# A nanobody against a NUDIX domain-containing protein from Chloroflexota

Target sequence: MAGKRDFGMGQIVEAVSAGAIILREVEGKLKIALAQHQKSPDDWALPKGHVEPGETIEQTARREVYEETGLSNIQLIKYLGLVTRQSVRDTGVIQLKKIHYYLAYSPIGHSEELPTDAKFKGVAWFTPEEILALVPHKEDLTFLKEQLEPLFS

Starting nanobody, numbered sequentially like the target: QVQLVESGGGLVQAGGSLRLSCTASGYAFSKVASAWYRQAPGKERELVAAINVNGNTLYADSVKGRFTISRDNTKNTVSLQMDSLKPEDTAVYYCNANVFDRSRYGPIDFWGQGTQVTVSS

Structure prediction before any mutation:
Amino acid sequence: MAGKRDFGMGQIVEAVSAGAIILREVEGKLKIALAQHQKSPDDWALPKGHVEPGETIEQTARREVYEETGLSNIQLIKYLGLVTRQSVRDTGVIQLKKIHYYLAYSPIGHSEELPTDAKFKGVAWFTPEEILALVPHKEDLTFLKEQLEPLFS
Amino acid sequence: QVQLVESGGGLVQAGGSLRLSCTASGYAFSKVASAWYRQAPGKERELVAAINVNGNTLYADSVKGRFTISRDNTKNTVSLQMDSLKPEDTAVYYCNANVFDRSRYGPIDFWGQGTQVTVSS
């Protein structure tokens, strides 16, 4: 009988995250919240994080928004969709990241706007045009262009 | 059972200083963002200063450079040092903690009862 082949390469590791695109009207302009990383202050991100055991994607989004921005009074409006990122690690393992995004609104003046997650320093509000220059991942940028274009109209 | 106990309010002349203190029981300030708010007669409650777990701070523009928020994790206290006080700083000052409640999956505010600060001219 022939021996079995080794299947060690091509393994897929999946991670599921949830977060939000959070809107606010500031001085008559629609703006979006980005979280500032503590150790890389020029790095801005949409608030999101991993789904924990026993959480729904909505529960994860609410928790991660609170932890990463300090926004405590958000209103989830609707589910927007899924962004998928794929990378290959040096070991040959394929990392598949699935990120669910909600649309939310945060009224001005009701939150401390300081993250409770030690990885984050603060939150700031950007126009849709500004956010397109700040988001580092191509897949997130494509998703944002699709979702934000109706908001420009 | 979460309780916030404030101290340090009172009457002071303009240009003077006060230090407010807030001690928590039932949770640790080291694990959450905490804040001082104030409410003057006839006005809405407003944020004065906040501090997060990393020690990052936020101040209202009206108090920047005059007020300093700090946290002592060993005493489980958050303090507000108020210098160069103005009559406009007259208000009831409230200690606040905002925590994420996993049973409701949403934030809950805890408030102290408030301490009066009066700045006379």

All structures here are computed, and each effect on binding is a model's judgement of the interface rather than a measurement.

## CDR3 and the helix bearing target Tyr66

The first round makes the substitution Phe100→Glu in the nanobody's CDR3. The variant is predicted to bind far less strongly than the starting design, which remains the template. Phe100 lies against Arg62, Arg63 and Tyr66 on a target helix, whereas the glutamate variant cannot be placed reliably. Two arginines might seem to invite an acid, but their long side chains and the tyrosine ring probably offer a surface better suited to an aromatic partner.

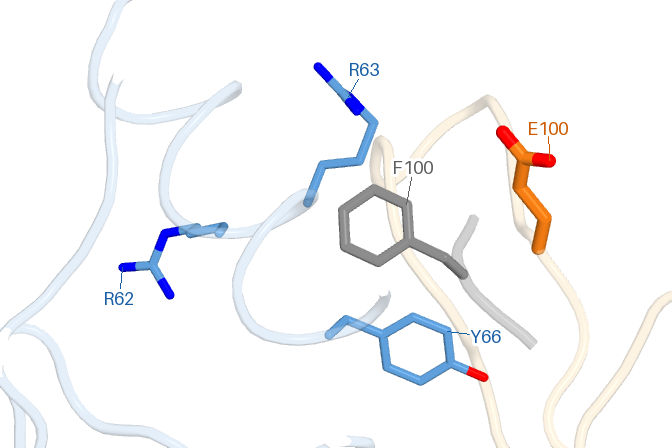
Phe100→Glu laid onto the earlier pose beside target Arg62, Arg63 and Tyr66, with the old side chain gray, the new one orange and target residues blue. Each close-up shows one of several predicted models, with close polar atoms joined by dashes; a bond that most other predictions lack is treated as absent in the text.

Asn98→Arg, also in CDR3, is predicted to improve binding and joins the template. Asn98 packs against target Tyr66 and hydrogen-bonds to it through both side chain and backbone. Arginine keeps only the packing, so the contacts do not explain the gain, although a positive charge may suit the neighbourhood of target Glu112.

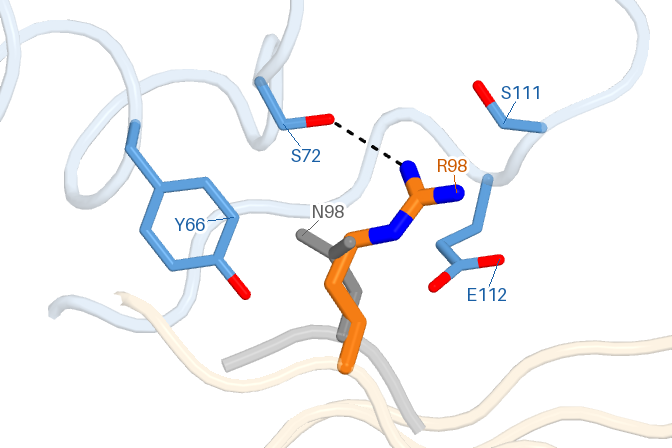
Asn98→Arg with target Tyr66, Ser72, Ser111 and Glu112.

## CDR2 and CDR1 along the target loops

With Asn56→Gln in CDR2, affinity is expected to fall, and the template keeps asparagine. Either amide hydrogen-bonds to target Gln38 and rests against Lys121. However, nanobody Asn54 loses its hydrogen bond to the backbone of target Phe120, suggesting that the extra methylene unsettles the surrounding loop.

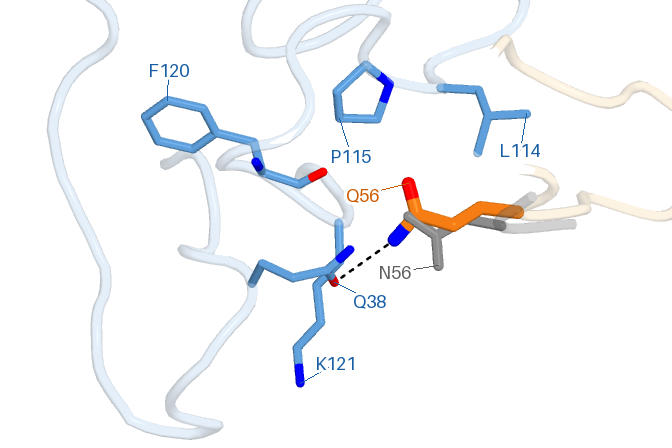
Asn56→Gln with target Gln38, Leu114, Pro115, Phe120 and Lys121.

The Ala35→Ser variant, altered in CDR1, seems in the model to bind about as strongly as the template and is not retained. Alanine only grazes target Glu112, while serine forms a hydrogen bond with it. The new bond may merely repay the cost of taking water away from these polar groups.

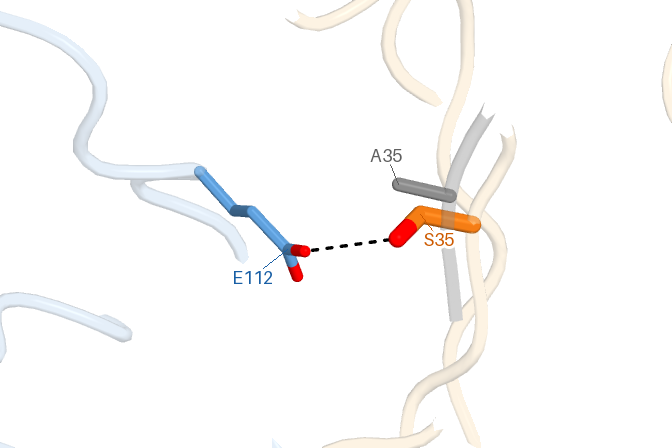
Ala35→Ser beside target Glu112.

## The aromatic contact in CDR3

Phe100→Tyr is predicted to impair binding severely, so phenylalanine stays. In this template its ring rests on target Arg63 and Tyr66, but with a hydroxyl added the model finds no dependable arrangement of the complex. Together with the glutamate result, this suggests a site sensitive to polarity or exact shape, where aromatic character alone is insufficient.

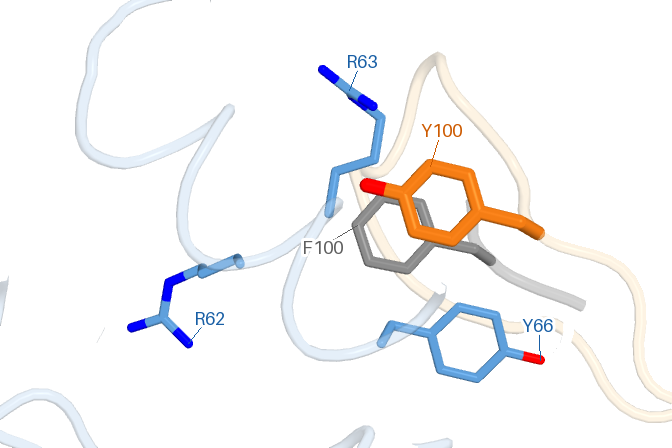
Phe100→Tyr with target Arg62, Arg63 and Tyr66.

## CDR1 and CDR2 around target Thr116

With Ala33→Asp in CDR1, computed affinity drops sharply, and the template is unchanged. Alanine lightly touches target Glu112 and Thr116, while the aspartate variant has no trustworthy pose. In this setting the carboxylate may sit unfavourably close to the like charge of Glu112.

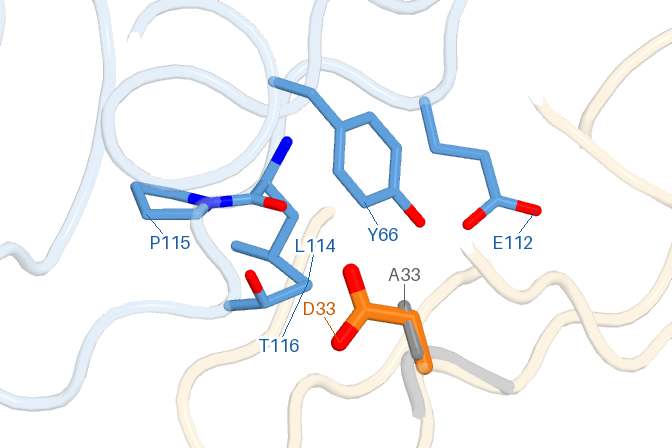
Ala33→Asp with target Tyr66, Glu112, Leu114, Pro115 and Thr116.

The Ala33→Ser variant is predicted to bind about as well as the template, which keeps alanine. Serine brushes the same target residues, along with Leu114 and Pro115, but makes no firm contact. A small neutral side chain apparently fits here without contributing much.

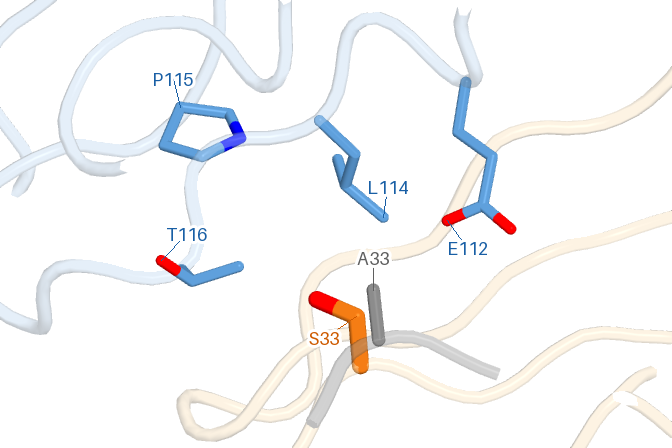
Ala33→Ser with target Glu112, Leu114, Pro115 and Thr116.

Asn54→Leu in CDR2 probably weakens binding, according to the model, and is set aside. Asn54 packs against target Ala118 and hydrogen-bonds to the backbone of Ala118 and Phe120. Leucine preserves the packing but has no polar group to make those bonds, and nanobody Asn56 also loses its bond to target Gln38. The exposed backbone of this target loop appears to favor a polar partner.

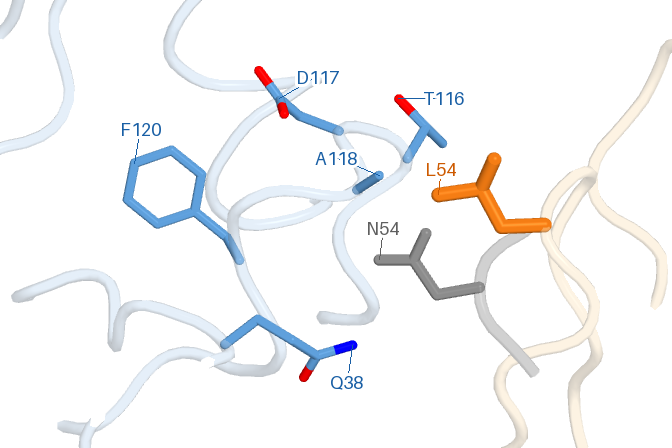
Asn54→Leu with target Gln38, Thr116, Asp117, Ala118 and Phe120.

## The helix face and its flanks

When Asn56→Arg and Phe100→Leu are made together, affinity is expected to decrease greatly, and neither is kept. Asn56's contacts with target Gln38 and Lys121, and Phe100's with Arg63 and Tyr66, give way to an uncertain pose. Arginine could repel Lys121, and leucine lacks the flat face of a ring, but their effects cannot be separated.

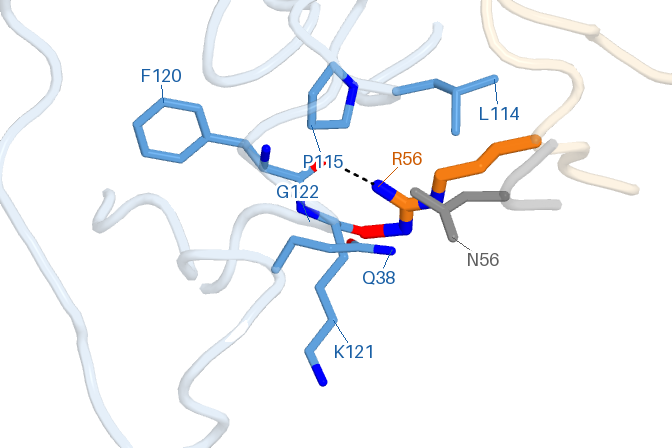
Asn56→Arg with target Gln38, Leu114, Pro115, Phe120, Lys121 and Gly122.

A variant with Arg98→Pro and Tyr105→Phe, both in CDR3, is modelled as binding far less strongly, so the template stands. Arg98 lies against target Tyr66, while Tyr105 hydrogen-bonds to Glu55 and packs against Glu55, Gln59 and Arg63. The variant cannot be positioned with confidence. Proline restricts the backbone and phenylalanine lacks the bonding hydroxyl, so either or both could be responsible.

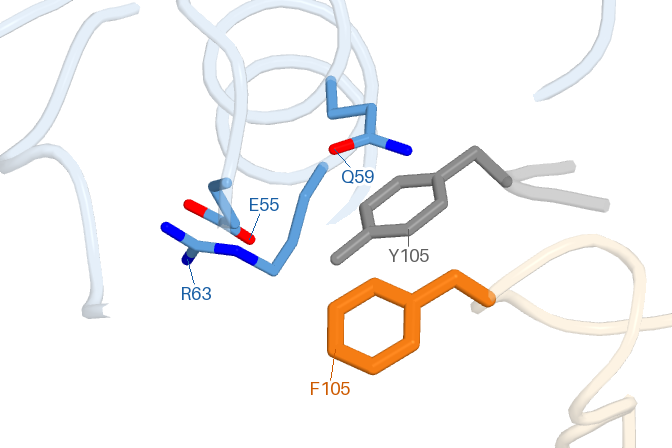
Tyr105→Phe laid onto the earlier pose beside target Glu55, Gln59 and Arg63.

## CDR1 between the helix and the loop

Val32→Leu combined with Ala33→Asp is predicted to improve binding, and both enter the template. Neither valine nor leucine at position 32 makes steady contact with the target. Where Ala33 only skims target Glu112 and Thr116, Asp33 now hydrogen-bonds to Tyr66 and packs against Thr116.

The interface also shifts elsewhere. Nanobody Ala35 settles against target Glu112, and Arg98 against Ser72. Asn54 exchanges its bonds to the backbone of target Ala118 and Phe120 for a bond to that of Thr116, while Asn56 releases Gln38. Since Asp33 alone fares so poorly on the same template, Leu32 may reshape CDR1 so that the carboxylate finds a partner. Leu32 alone is untested.

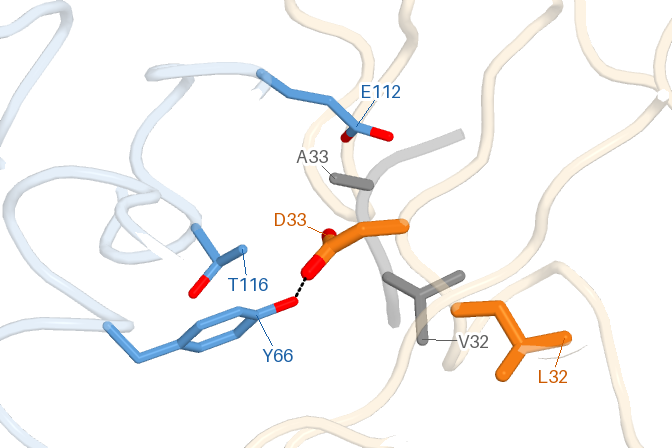
Val32→Leu and Ala33→Asp with target Tyr66, Glu112 and Thr116.

## The CDR2 edge and CDR3 packing

With Asn56→Phe and Phe100→Asp together, predicted affinity falls steeply, and both are discarded. In the template, Asn56 merely brushes target Gln38, Leu114 and Phe120, while Phe100 covers Arg62, Arg63 and Tyr66. The variant yields no reliable pose. Losing the ring at 100 is a plausible cause given the earlier rounds, though a bulky residue at 56 may contribute.

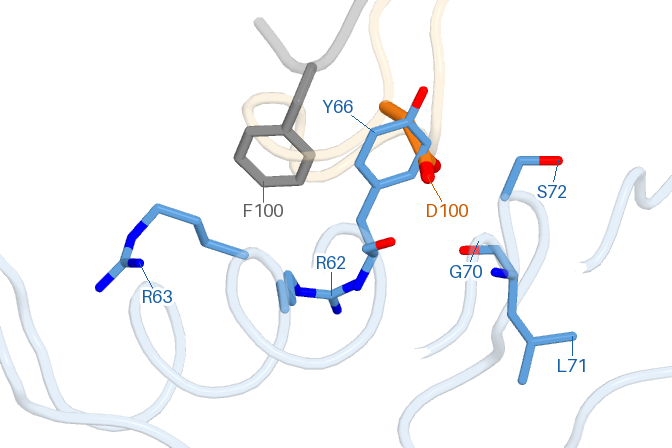
Phe100→Asp laid onto the earlier pose beside target Arg62, Arg63, Tyr66, Gly70, Leu71 and Ser72.

The Pro107→Val variant, changed in CDR3, is predicted to bind much less strongly, so proline remains. Both residues pack against target Tyr66 and Ser72. With valine, however, nanobody Arg98 leaves Tyr66 and hydrogen-bonds to the backbone of target His110, and Asn54 no longer rests on Ala118. Proline's rigid ring may hold CDR3 in a shape that supports other contacts.

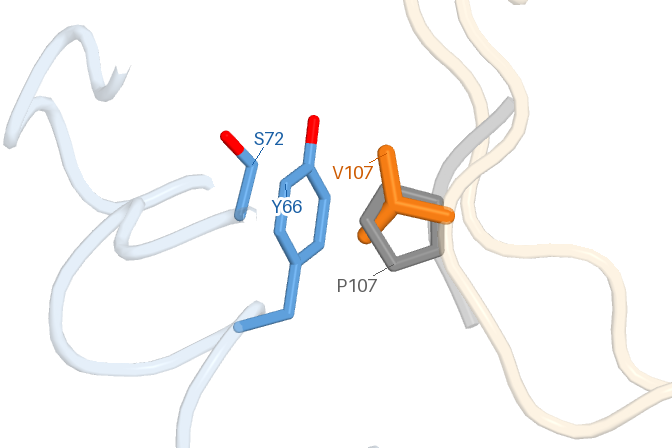
Pro107→Val with target Tyr66 and Ser72.

Asn56→Asp is expected to impair binding greatly and is not adopted. Aspartate still grazes target Gln38 and Leu114 but no longer Phe120, and the packing of nanobody Ala35 on target Glu112 and of Asn54 on Ala118 disappears. An acid may be unwelcome beside a loop carrying target Asp117, though such light contacts hardly explain so large an effect.

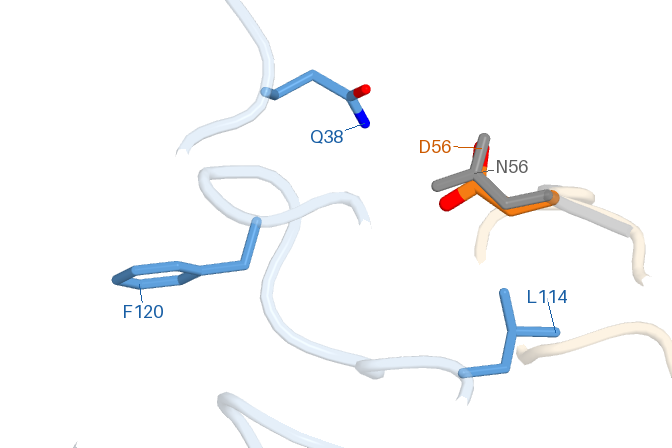
Asn56→Asp with target Gln38, Leu114 and Phe120.

With Asn56→Gln on the present template, computed affinity increases, and glutamine is carried forward. Where asparagine makes only glancing contacts, the longer amide hydrogen-bonds to the backbone of target Phe120, although nanobody Ala35 loses its packing on Glu112. The same substitution is unfavourable in the third round, when Asn54 bonds to that backbone. The CDR1 changes seem to have freed this partner for position 56.

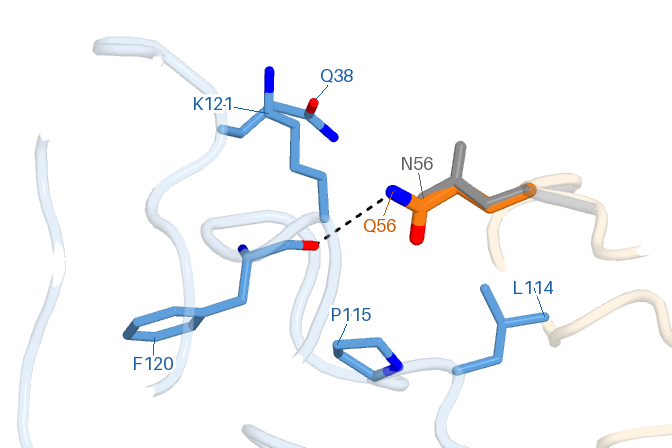
Asn56→Gln with target Gln38, Leu114, Pro115, Phe120 and Lys121.

A variant with Ser103→Val and Pro107→Val in CDR3 is predicted to bind less strongly than the template, and neither substitution is kept. Position 103 has no steady target contact either way, and Val107 retains proline's packing against target Tyr66 and Ser72. Yet nanobody Arg98 again leaves Tyr66, Gln56 loses its bond to the Phe120 backbone, and Arg102 loses its salt bridge to target Glu55. This fits a structural role for proline, though the contribution of Val103 is unresolved.

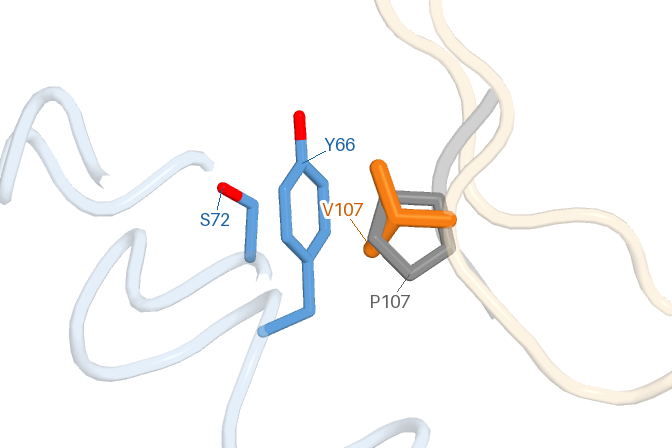
Pro107→Val with target Tyr66 and Ser72.

## The interface as a whole

The best design carries Val32→Leu, Ala33→Asp, Asn56→Gln and Asn98→Arg. It is predicted to bind far more strongly than the starting nanobody, with moderate confidence in the modelled interface.

Final sequence: QVQLVESGGGLVQAGGSLRLSCTASGYAFSKLDSAWYRQAPGKERELVAAINVNGQTLYADSVKGRFTISRDNTKNTVSLQMDSLKPEDTAVYYCNARVFDRSRYGPIDFWGQGTQVTVSS

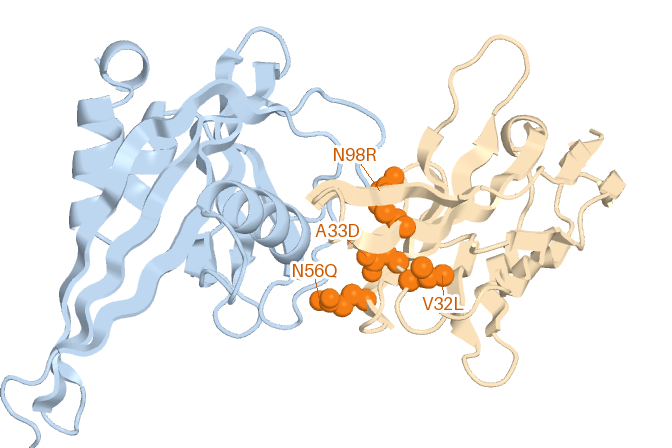
The whole final complex, with the target pale blue, the nanobody pale orange and side chains that differ from the start as orange spheres.

On the target's helical face, the predictions favor phenylalanine at nanobody position 100, against Arg62, Arg63 and Tyr66, and proline at 107, against Tyr66 and Ser72. They favor arginine at 98, which in the final model packs on Tyr66, hydrogen-bonds to Ser72 and forms a salt bridge with Glu112. Aspartate at 33 also engages Tyr66, but is favored only alongside Leu32. Nanobody Arg102 pairs with target Glu52 and Glu55, and Tyr105 hydrogen-bonds to Glu55, though neither is tested alone.

Along the target's loop, the predictions favor neutral amides that bond to backbone: nanobody Asn54 to Thr116 and, once CDR1 has changed, Gln56 to Phe120. The unvaried Asn52 likewise bonds to target Pro115 and joins Leu58 in packing on Leu114, while nanobody Tyr37, Leu47 and Ala50 surround target Glu112.

The predictions argue against replacing Phe100, even with tyrosine, and against valine at 107, leucine at 54, aspartate at 56, or Asp33 without Leu32. Serine at 33 or 35 brings no expected gain, even where it adds a hydrogen bond.